# Minibinder replacements against a euryarchaeal STAS domain protein

The target was a STAS domain protein from Euryarchaeota.

Target sequence: MIKSEFKINACLQGSLKIMKIFKDLHDGICLMSISGRIDSNYSDDLERALNKAVNEYSKIIMDLKDTEYISSSGVRVLLAGKKMLREKNGEMILVSLQPVVRDVFEIAGLARLFLIKKTREDALSEMMRRP

Starting binder sequence: QELSIKEIIKLLPKNLPSKYTKKFIKKLKKLGADKITVEELFDEFLDVANGSKDDKLYDGFFKTMAEAFKAAQ

Backbone model:
């Protein structure tokens, strides 16, 4: 398993709410873990990381276990990435949503747009069944 | 699953900025269909939004979806 850390400095001085992105590989499946807050300040950095992953992999698990918050711009990034994956017959699964983040996705329509699993292990099992 | 395009068009003006509303309504009417899936609706919206980073635009779209979904129940 190979991990990469993508650390993004908060804009301006001393912010303690840095979003961090980690990437692992499991049998050709990209596991992208995001910690902290996905707000408007970080949505561009998430988009760049996700676009790179979509260019390289057709199966991506977004692990949001340590994601404390997501803005509408962050949801847009995930949806754009899902659309790009669908265009190449790939798939995206979200896992381990915290209650606050889950509430954002429970707005009508959003939860229907994503396949959401409780754990990364459930998502891996799902993706390995669909070769 | 599917939402009424007429209902969506009715809801868009109160939820989105007018320039995006006009573009979106035009695209939806060009489909020539009565209904659209949620996924197709979002794909059309992403094209209209053209990479905008304005949270208010996305908030307005998500509110429109929520209202349209409630109307379908």
């Amino acid at each position: 398993m190979i991990k990469s850390e993508f650390k993004i400095n908060a804009c301006l001085q001393g912010s303690l709410k840095i979003m961090k992105i980690f990437k692992d590989l499991h049998d050709g499946i990209c596991l992208m873990s995001i910690s902290g807050r996905i707000d408007s300040n970080y949505s561009d950095d998430l988009e760049r990381a996700l676009n790179k992953a979509v260019n390289e992999y057709s199966k991506i698990i977004m692990d949001l276990k340590d994601t404390e918050y997501i803005s509408s711009s962050g949801v847009r990034v995930l949806l754009a990435g899902k659309k790009m994956l669908r265009e190449k017959n790939g798939e995206m699964i979200l896992v381990s949503l915290q209650p606050v983040v889950r509430d954002v996705f429970e707005i009508a329509g959003l939860a229907r747009l994503f396949l959401i699993k409780k754990t990364r292990e459930d998502a891996l099992s799902e993706m390995m069944r669909r070769p | 699953q599917e939402l009424s395009i007429k209902e969506i068009i009715k809801l868009l003006p109160k939820n989105l900025p007018s320039k995006y509303t006009k573009k979106f309504i035009k695209k939806l009417k060009k489909l020539g269909a009565d209904k659209i899936t949620v996924e197709e609706l979002f794909d059309e919206f992403l094209d209209v939004a053209n990479g905008s980073k304005d949270d208010k635009l996305y908030d307005g779209f998500f509110k429109t979806m929520a209202e349209a979904f409630k109307a379908a129940q």

All structures and binding effects described here were predicted by computation, not measured in a laboratory.

## Aromatic residues of helix 4

The first mutant had arginine in place of Tyr58, a binder residue in helix 4 that rested against the target's Ser72 and Arg76. Engineered into the starting design, which served as the reference, the replacement greatly loosened predicted binding. No reliable pose emerged. Losing the ring and bringing a positive charge up to Arg76 probably both hurt.

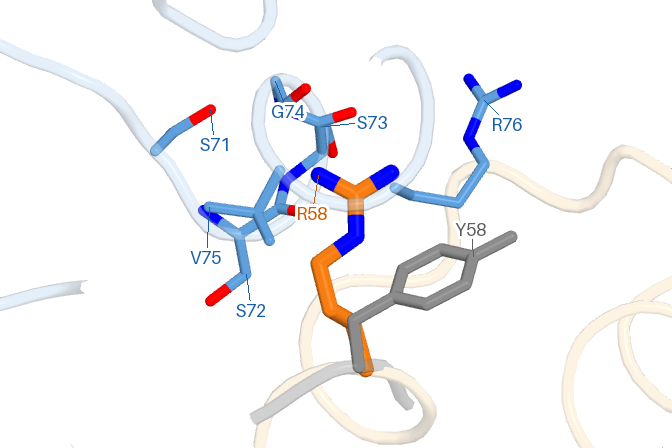
Arginine in place of Tyr58 near target Ser72 and Arg76, overlaid on the reference pose, with the old side chain gray, the new one orange and target residues blue. Only one of the repeated predictions is pictured each time, with dashes for its possible hydrogen bonds; the text counts only contacts that most of the models share.

The next mutant combined tryptophan in place of Tyr58 with arginine in place of Phe62, whose ring lay against the target's Ser72, Val75, Leu79 and Leu110. Carrying both, the binder was severely impaired in predicted binding relative to the reference. Its placement was uncertain. Forcing a charge into a largely hydrophobic patch was the likelier cause, although the pair was not separated.

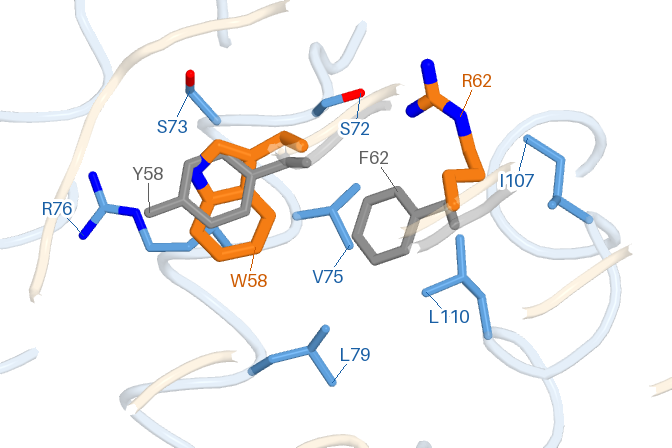
Arginine in place of Phe62 and tryptophan in place of Tyr58, overlaid on the reference pose near target Ser72, Arg76, Leu79 and Leu110.

## Position 39 and the interface edges

Glu39, in the binder's helix 3, formed salt bridges with the target's Lys82 and Arg86 and touched Leu113. With aspartate in place of Glu39 and histidine in place of Tyr58, the binder was predicted to bind worse than the reference. Without a dependable pose, the shorter acid and the smaller ring both remained possible causes.

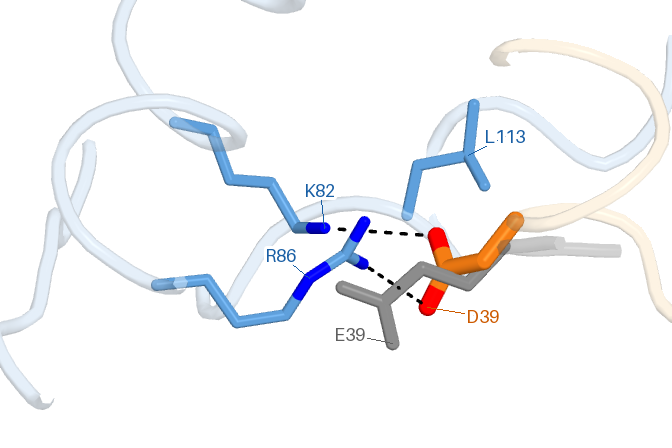
Aspartate in place of Glu39, with target Lys82, Arg86 and Leu113.

Tyrosine in place of Glu39 was then paired with aspartate in place of Ser52, a binder loop residue that grazed the target's Arg76. The modelled interaction benefited, and this mutant became the reference. Tyr39 lay against the target's Lys83 and Arg86, while Asp52 made no lasting contact. The binder's Asp43 switched its salt bridge from Arg86 to Lys83, and its Phe42 gained packing on Arg76 and Ala80. A ring can pack along basic side chains, and an added acid might suit this positive surface, but neither replacement could be credited alone.

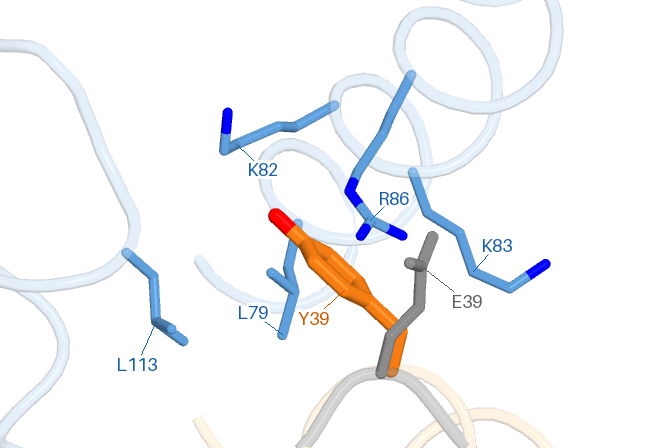
Tyrosine in place of Glu39 near target Lys83 and Arg86, with the old binder overlaid on the new pose.

Leucine in place of Tyr39 came with glutamine in place of Phe69, a helix 4 residue that rested on the target's Arg112. The computed result was a loss of binding relative to the reference. Leu39 touched the target's Leu113 instead of Lys83 and Arg86, and Gln69 only brushed Ala108 and Gly109. Both positions had given up an aromatic contact with a basic residue, which may explain the loss.

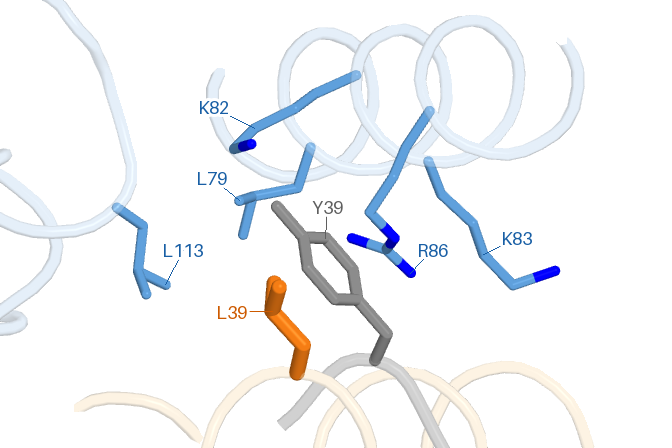
Leucine in place of Tyr39, with target Lys83, Arg86 and Leu113.

Another mutant had histidine in place of Phe69 and asparagine in place of Asp43, the helix 3 acid then paired with the target's Lys83. Predicted binding was sharply down, and the pose was unresolved. Removing the charge or shrinking the ring beside the target's Arg112 could have been responsible.

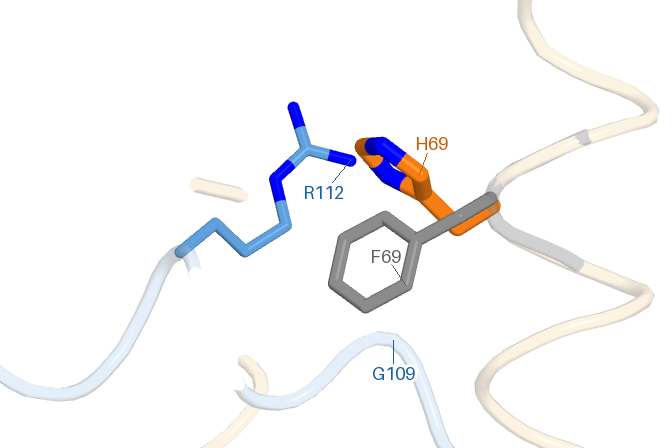
Histidine in place of Phe69, overlaid on the reference pose near target Gly109 and Arg112.

The binder's loop residue Lys53 formed a salt bridge with the target's Asp44 but also lay near the like-charged Arg76. Engineered into the reference, phenylalanine in place of Lys53 and valine in place of Phe69 greatly loosened modelled binding. No trustworthy pose was obtained. Phe69 had been replaced in each of these successive losses, suggesting that its ring mattered, although it was never changed alone.

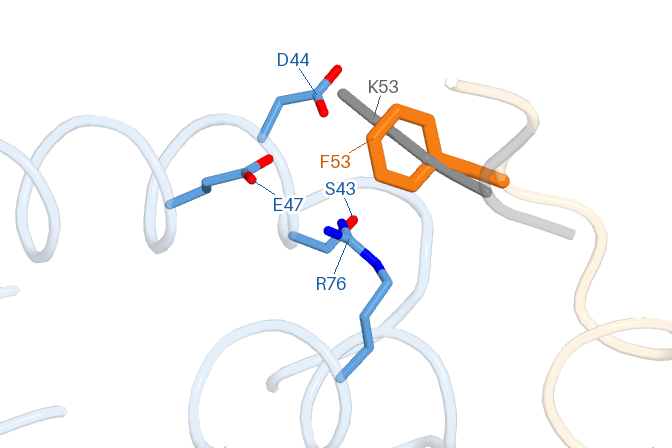
Phenylalanine in place of Lys53, overlaid on the reference pose near target Asp44, Glu47 and Arg76.

Glutamate in place of Tyr39, which lay on the target's Lys83 and Arg86, was combined with tryptophan in place of Tyr58, beside Ser72 and Arg76. Carrying these, the binder was improved in predicted binding and became the reference, with Asp52 retained. Glu39 recovered its salt bridges to the target's Lys82 and Arg86, and the binder's Asp43 returned to Arg86. Trp58 covered the target's Ser73 as well as Ser72 and Arg76. The restored charges and the broader ring could each have contributed.

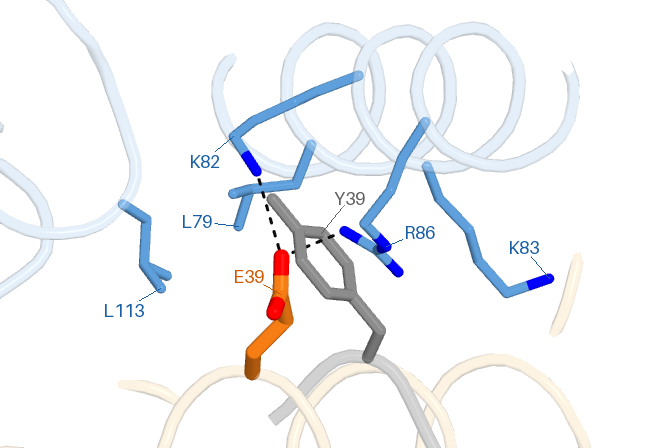
Glutamate in place of Tyr39, with target Lys82, Lys83 and Arg86.

## Helix 4 and its neighboring loop

The binder's Asp55, in helix 4, hydrogen-bonded to the target's Ser71 and Ser73, while Asp52 scarcely reached Arg76. With glutamate in place of Asp55 and glutamate in place of Asp52, the binder was expected to bind much like the reference, which was kept. Glu55 preserved the hydrogen bonds and also reached the target's Ser40 and Ser72, while Glu52 stayed marginal. The binder's Phe42 and Leu46 lost packing on Arg76, perhaps offsetting the added contacts.

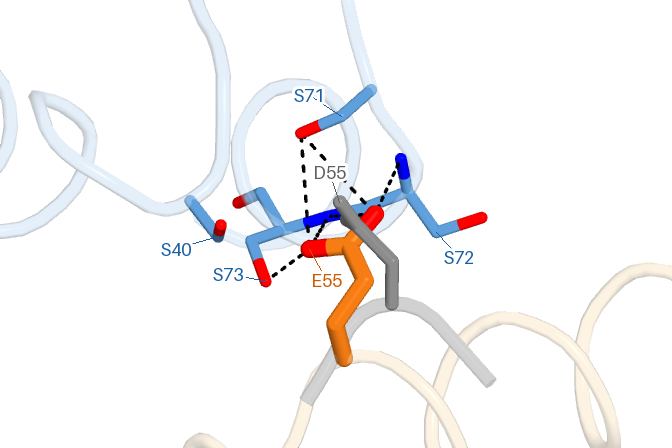
Glutamate in place of Asp55, with target Ser40, Ser71, Ser72 and Ser73.

Threonine in place of Phe62 tested, on its own, the ring seated on the target's Ser72, Val75, Leu79 and Leu110. The predicted interaction suffered heavily. Thr62 made only glancing contact with Ser72, Ala108 and Leu110, so this small polar side chain probably left the hydrophobic patch unfilled.

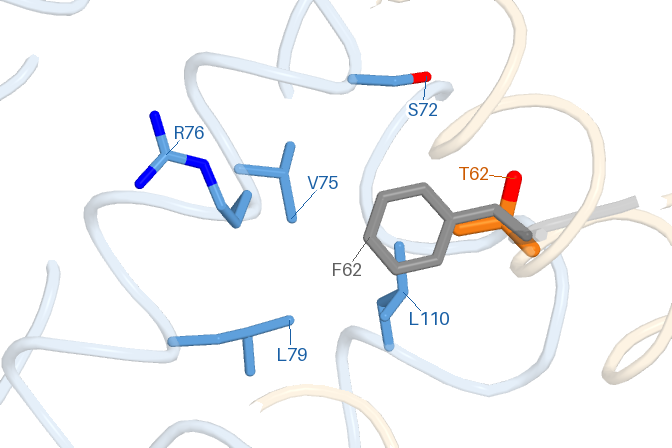
Threonine in place of Phe62, with target Ser72, Val75, Leu79 and Leu110.

Tryptophan in place of Phe62 was accompanied by asparagine in place of Gln1, the binder's N-terminal residue, which just reached the target's Arg112. Computed binding showed a loss relative to the reference. Trp62 kept the old partners and added packing on the target's Arg76 and a hydrogen bond to the Ser72 backbone, while Asn1 remained peripheral. The contacts did not explain the loss, although the larger ring may have fitted less comfortably.

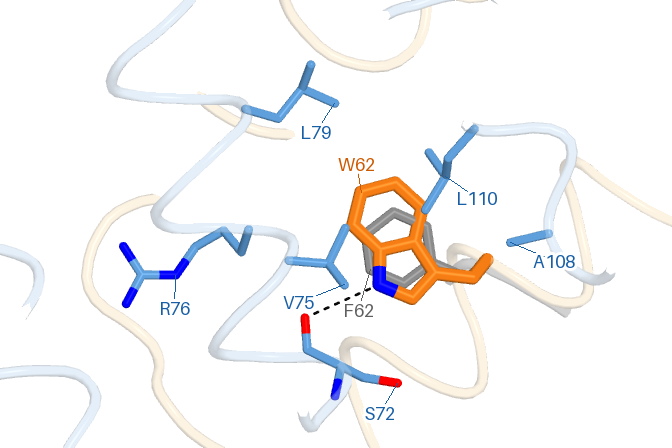
Tryptophan in place of Phe62, with target Ser72, Val75, Arg76, Leu79 and Leu110.

The next mutant had methionine in place of Phe61, a helix 4 residue with no persistent target contact. Predicted binding was essentially flat, and the replacement was not carried forward. Met61 also stayed clear of the target, which probably explained the tolerance.

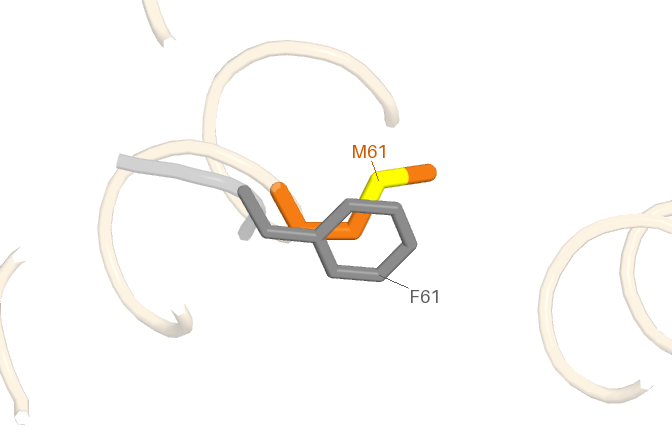
Methionine in place of Phe61, with no target residue near enough to be drawn.

The binder's Leu46, in helix 3, lay against the target's Arg76 and Ala80, and its Lys53 paired with Asp44. Engineered into the reference, tyrosine in place of Leu46 and tyrosine in place of Lys53 roughly preserved modelled binding, and neither was adopted. Tyr46 extended to the target's Lys83. Tyr53 spread over Ser43, Asp44, Glu47, Arg76 and Val77 and hydrogen-bonded to Glu47. The wider packing may only have compensated for the lost salt bridge.

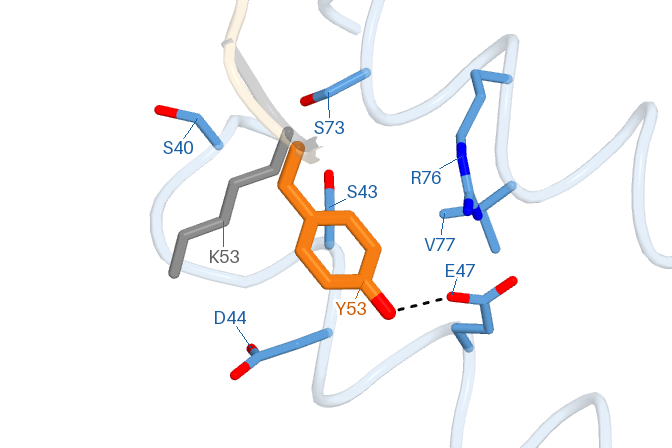
Tyrosine in place of Lys53, with target Ser43, Asp44, Glu47, Arg76 and Val77.

## Contacts around the target's Arg112 and Arg76

Glutamate in place of Gln1 put an acid where the binder's N-terminus skimmed the target's Arg112. Carrying it, the binder was about unchanged in predicted binding, so the reference stood. Glu1 did form a salt bridge with Arg112, but an ion pair made from a potentially mobile chain end may be worth little.

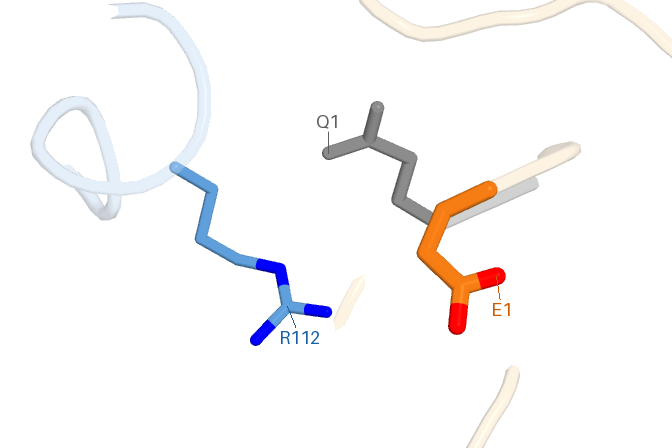
Glutamate in place of Gln1, with target Arg112.

Isoleucine in place of Phe42 was paired with phenylalanine in place of Trp58. The binder's Phe42, in helix 3, had rested on the target's Arg76 and Leu79, and Trp58 on Ser72, Ser73 and Arg76. This mutant was predicted to bind far worse than the reference. Ile42 kept Leu79 but traded Arg76 for Leu113, Phe58 no longer reached Ser73, and the binder's Leu46 lost Arg76 and Ala80. Shrinking both side chains probably weakened the packing around Arg76.

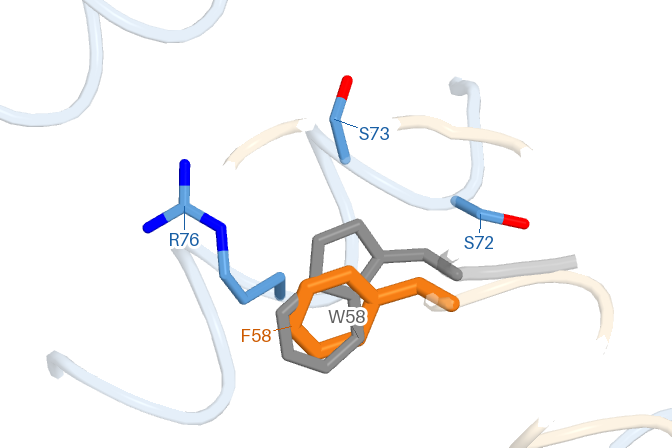
Phenylalanine in place of Trp58, with target Ser72, Ser73 and Arg76.

Tyrosine in place of Gln1, near the target's Arg112, came with aspartate in place of Glu39, the partner of Lys82 and Arg86. The modelled interaction suffered. Tyr1 hardly engaged Arg112, while Asp39 kept both salt bridges but packed against the target's Leu113 instead of Arg86. Lost packing along Arg86 was a possible cause, though the replacements were not separated.

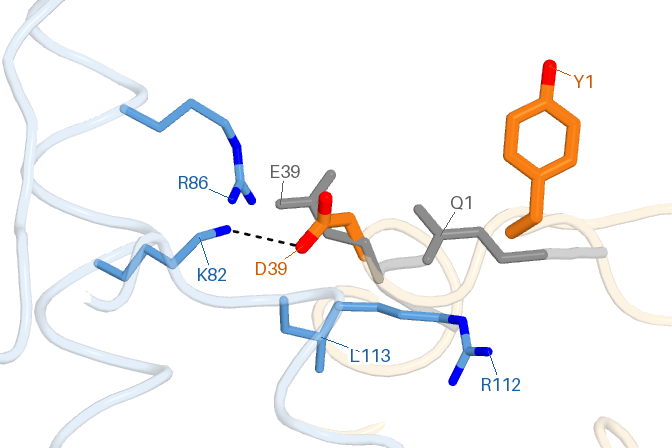
Aspartate in place of Glu39 and tyrosine in place of Gln1, with target Lys82, Arg86, Arg112 and Leu113.

The binder's Val38, in helix 3, touched the target's Leu113. With glutamate in place of Val38, the computed result was a large gain in binding, and this mutant became the reference. Glu38 kept the Leu113 contact and added a salt bridge to the target's Arg112. Elsewhere, the binder's Phe42 regained the target's Ala80 and its Lys53 backbone hydrogen-bonded to Ser73, while its Ala66 lost contact with Ala108. Unlike Glu1, this acid was anchored in a helix, which may have made pairing with the same arginine more productive.

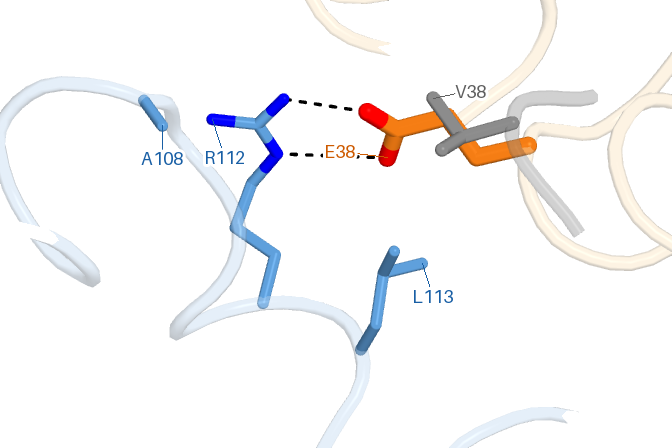
Glutamate in place of Val38, with target Ala108, Arg112 and Leu113.

Tyrosine in place of Trp58 restored the starting residue at a position then packed against the target's Ser72 and Arg76. Predicted binding was down by a wide margin. Tyr58 touched the same residues, but the binder's Phe42 lost the target's Ala80 and its Lys53 lost the backbone hydrogen bond to Ser73. This single replacement isolated the value of tryptophan, whose larger ring may have steadied the surrounding interface.

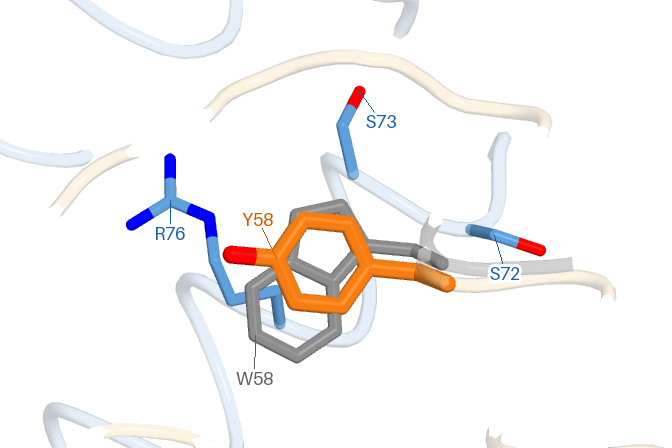
Tyrosine in place of Trp58, with target Ser72, Ser73 and Arg76.

## The resulting complex

The best design overall had glutamate in place of Val38, aspartate in place of Ser52 and tryptophan in place of Tyr58. It was predicted to bind far better than the starting design, with a confidently modelled interface.

Final binder sequence: QELSIKEIIKLLPKNLPSKYTKKFIKKLKKLGADKITEEELFDEFLDVANGDKDDKLWDGFFKTMAEAFKAAQ

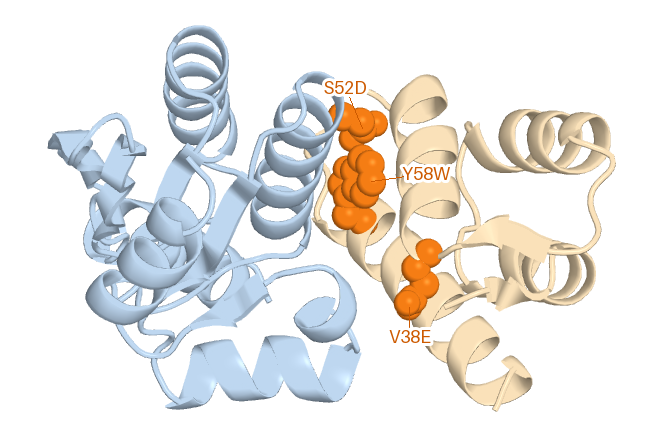
The whole final complex, with the target pale blue, the binder pale orange and side chains that differ from the start shown as orange spheres.

## What the target wants from a binder

The predictions favored an aromatic center bordered by acids. Binder position 62 suited phenylalanine, set against the target's Val75, Leu79 and Leu110, and position 58 suited tryptophan against Ser72 and Arg76. The binder's Phe42, on Arg76, Leu79 and Ala80, and Phe69, on Arg112, also appeared worth keeping, although both were changed only in combinations.

Along helix 3, the models favored glutamate at position 38, pairing with the target's Arg112 while packing on Leu113. Glutamate at 39 and aspartate at 43 complemented the target's Lys82, Lys83 and Arg86, though tyrosine was also workable at 39. In helix 4, the binder's Asp55 and Asp59 hydrogen-bonded to the target's Ser71–Ser73 stretch. Binder positions 1, 46, 53, 55 and 61 allowed some variation, and the contribution of Asp52 was never isolated.

The predictions argued against arginine or smaller rings at binder position 58, and against charged, small polar or bulkier residues at 62. Mutants with aspartate or leucine at 39, or asparagine at 43, also fared worse, always alongside another replacement. Extra contacts alone did not ensure a predicted gain, and the clearest benefit came from a helix-anchored acid that added a salt bridge while keeping its hydrophobic contact.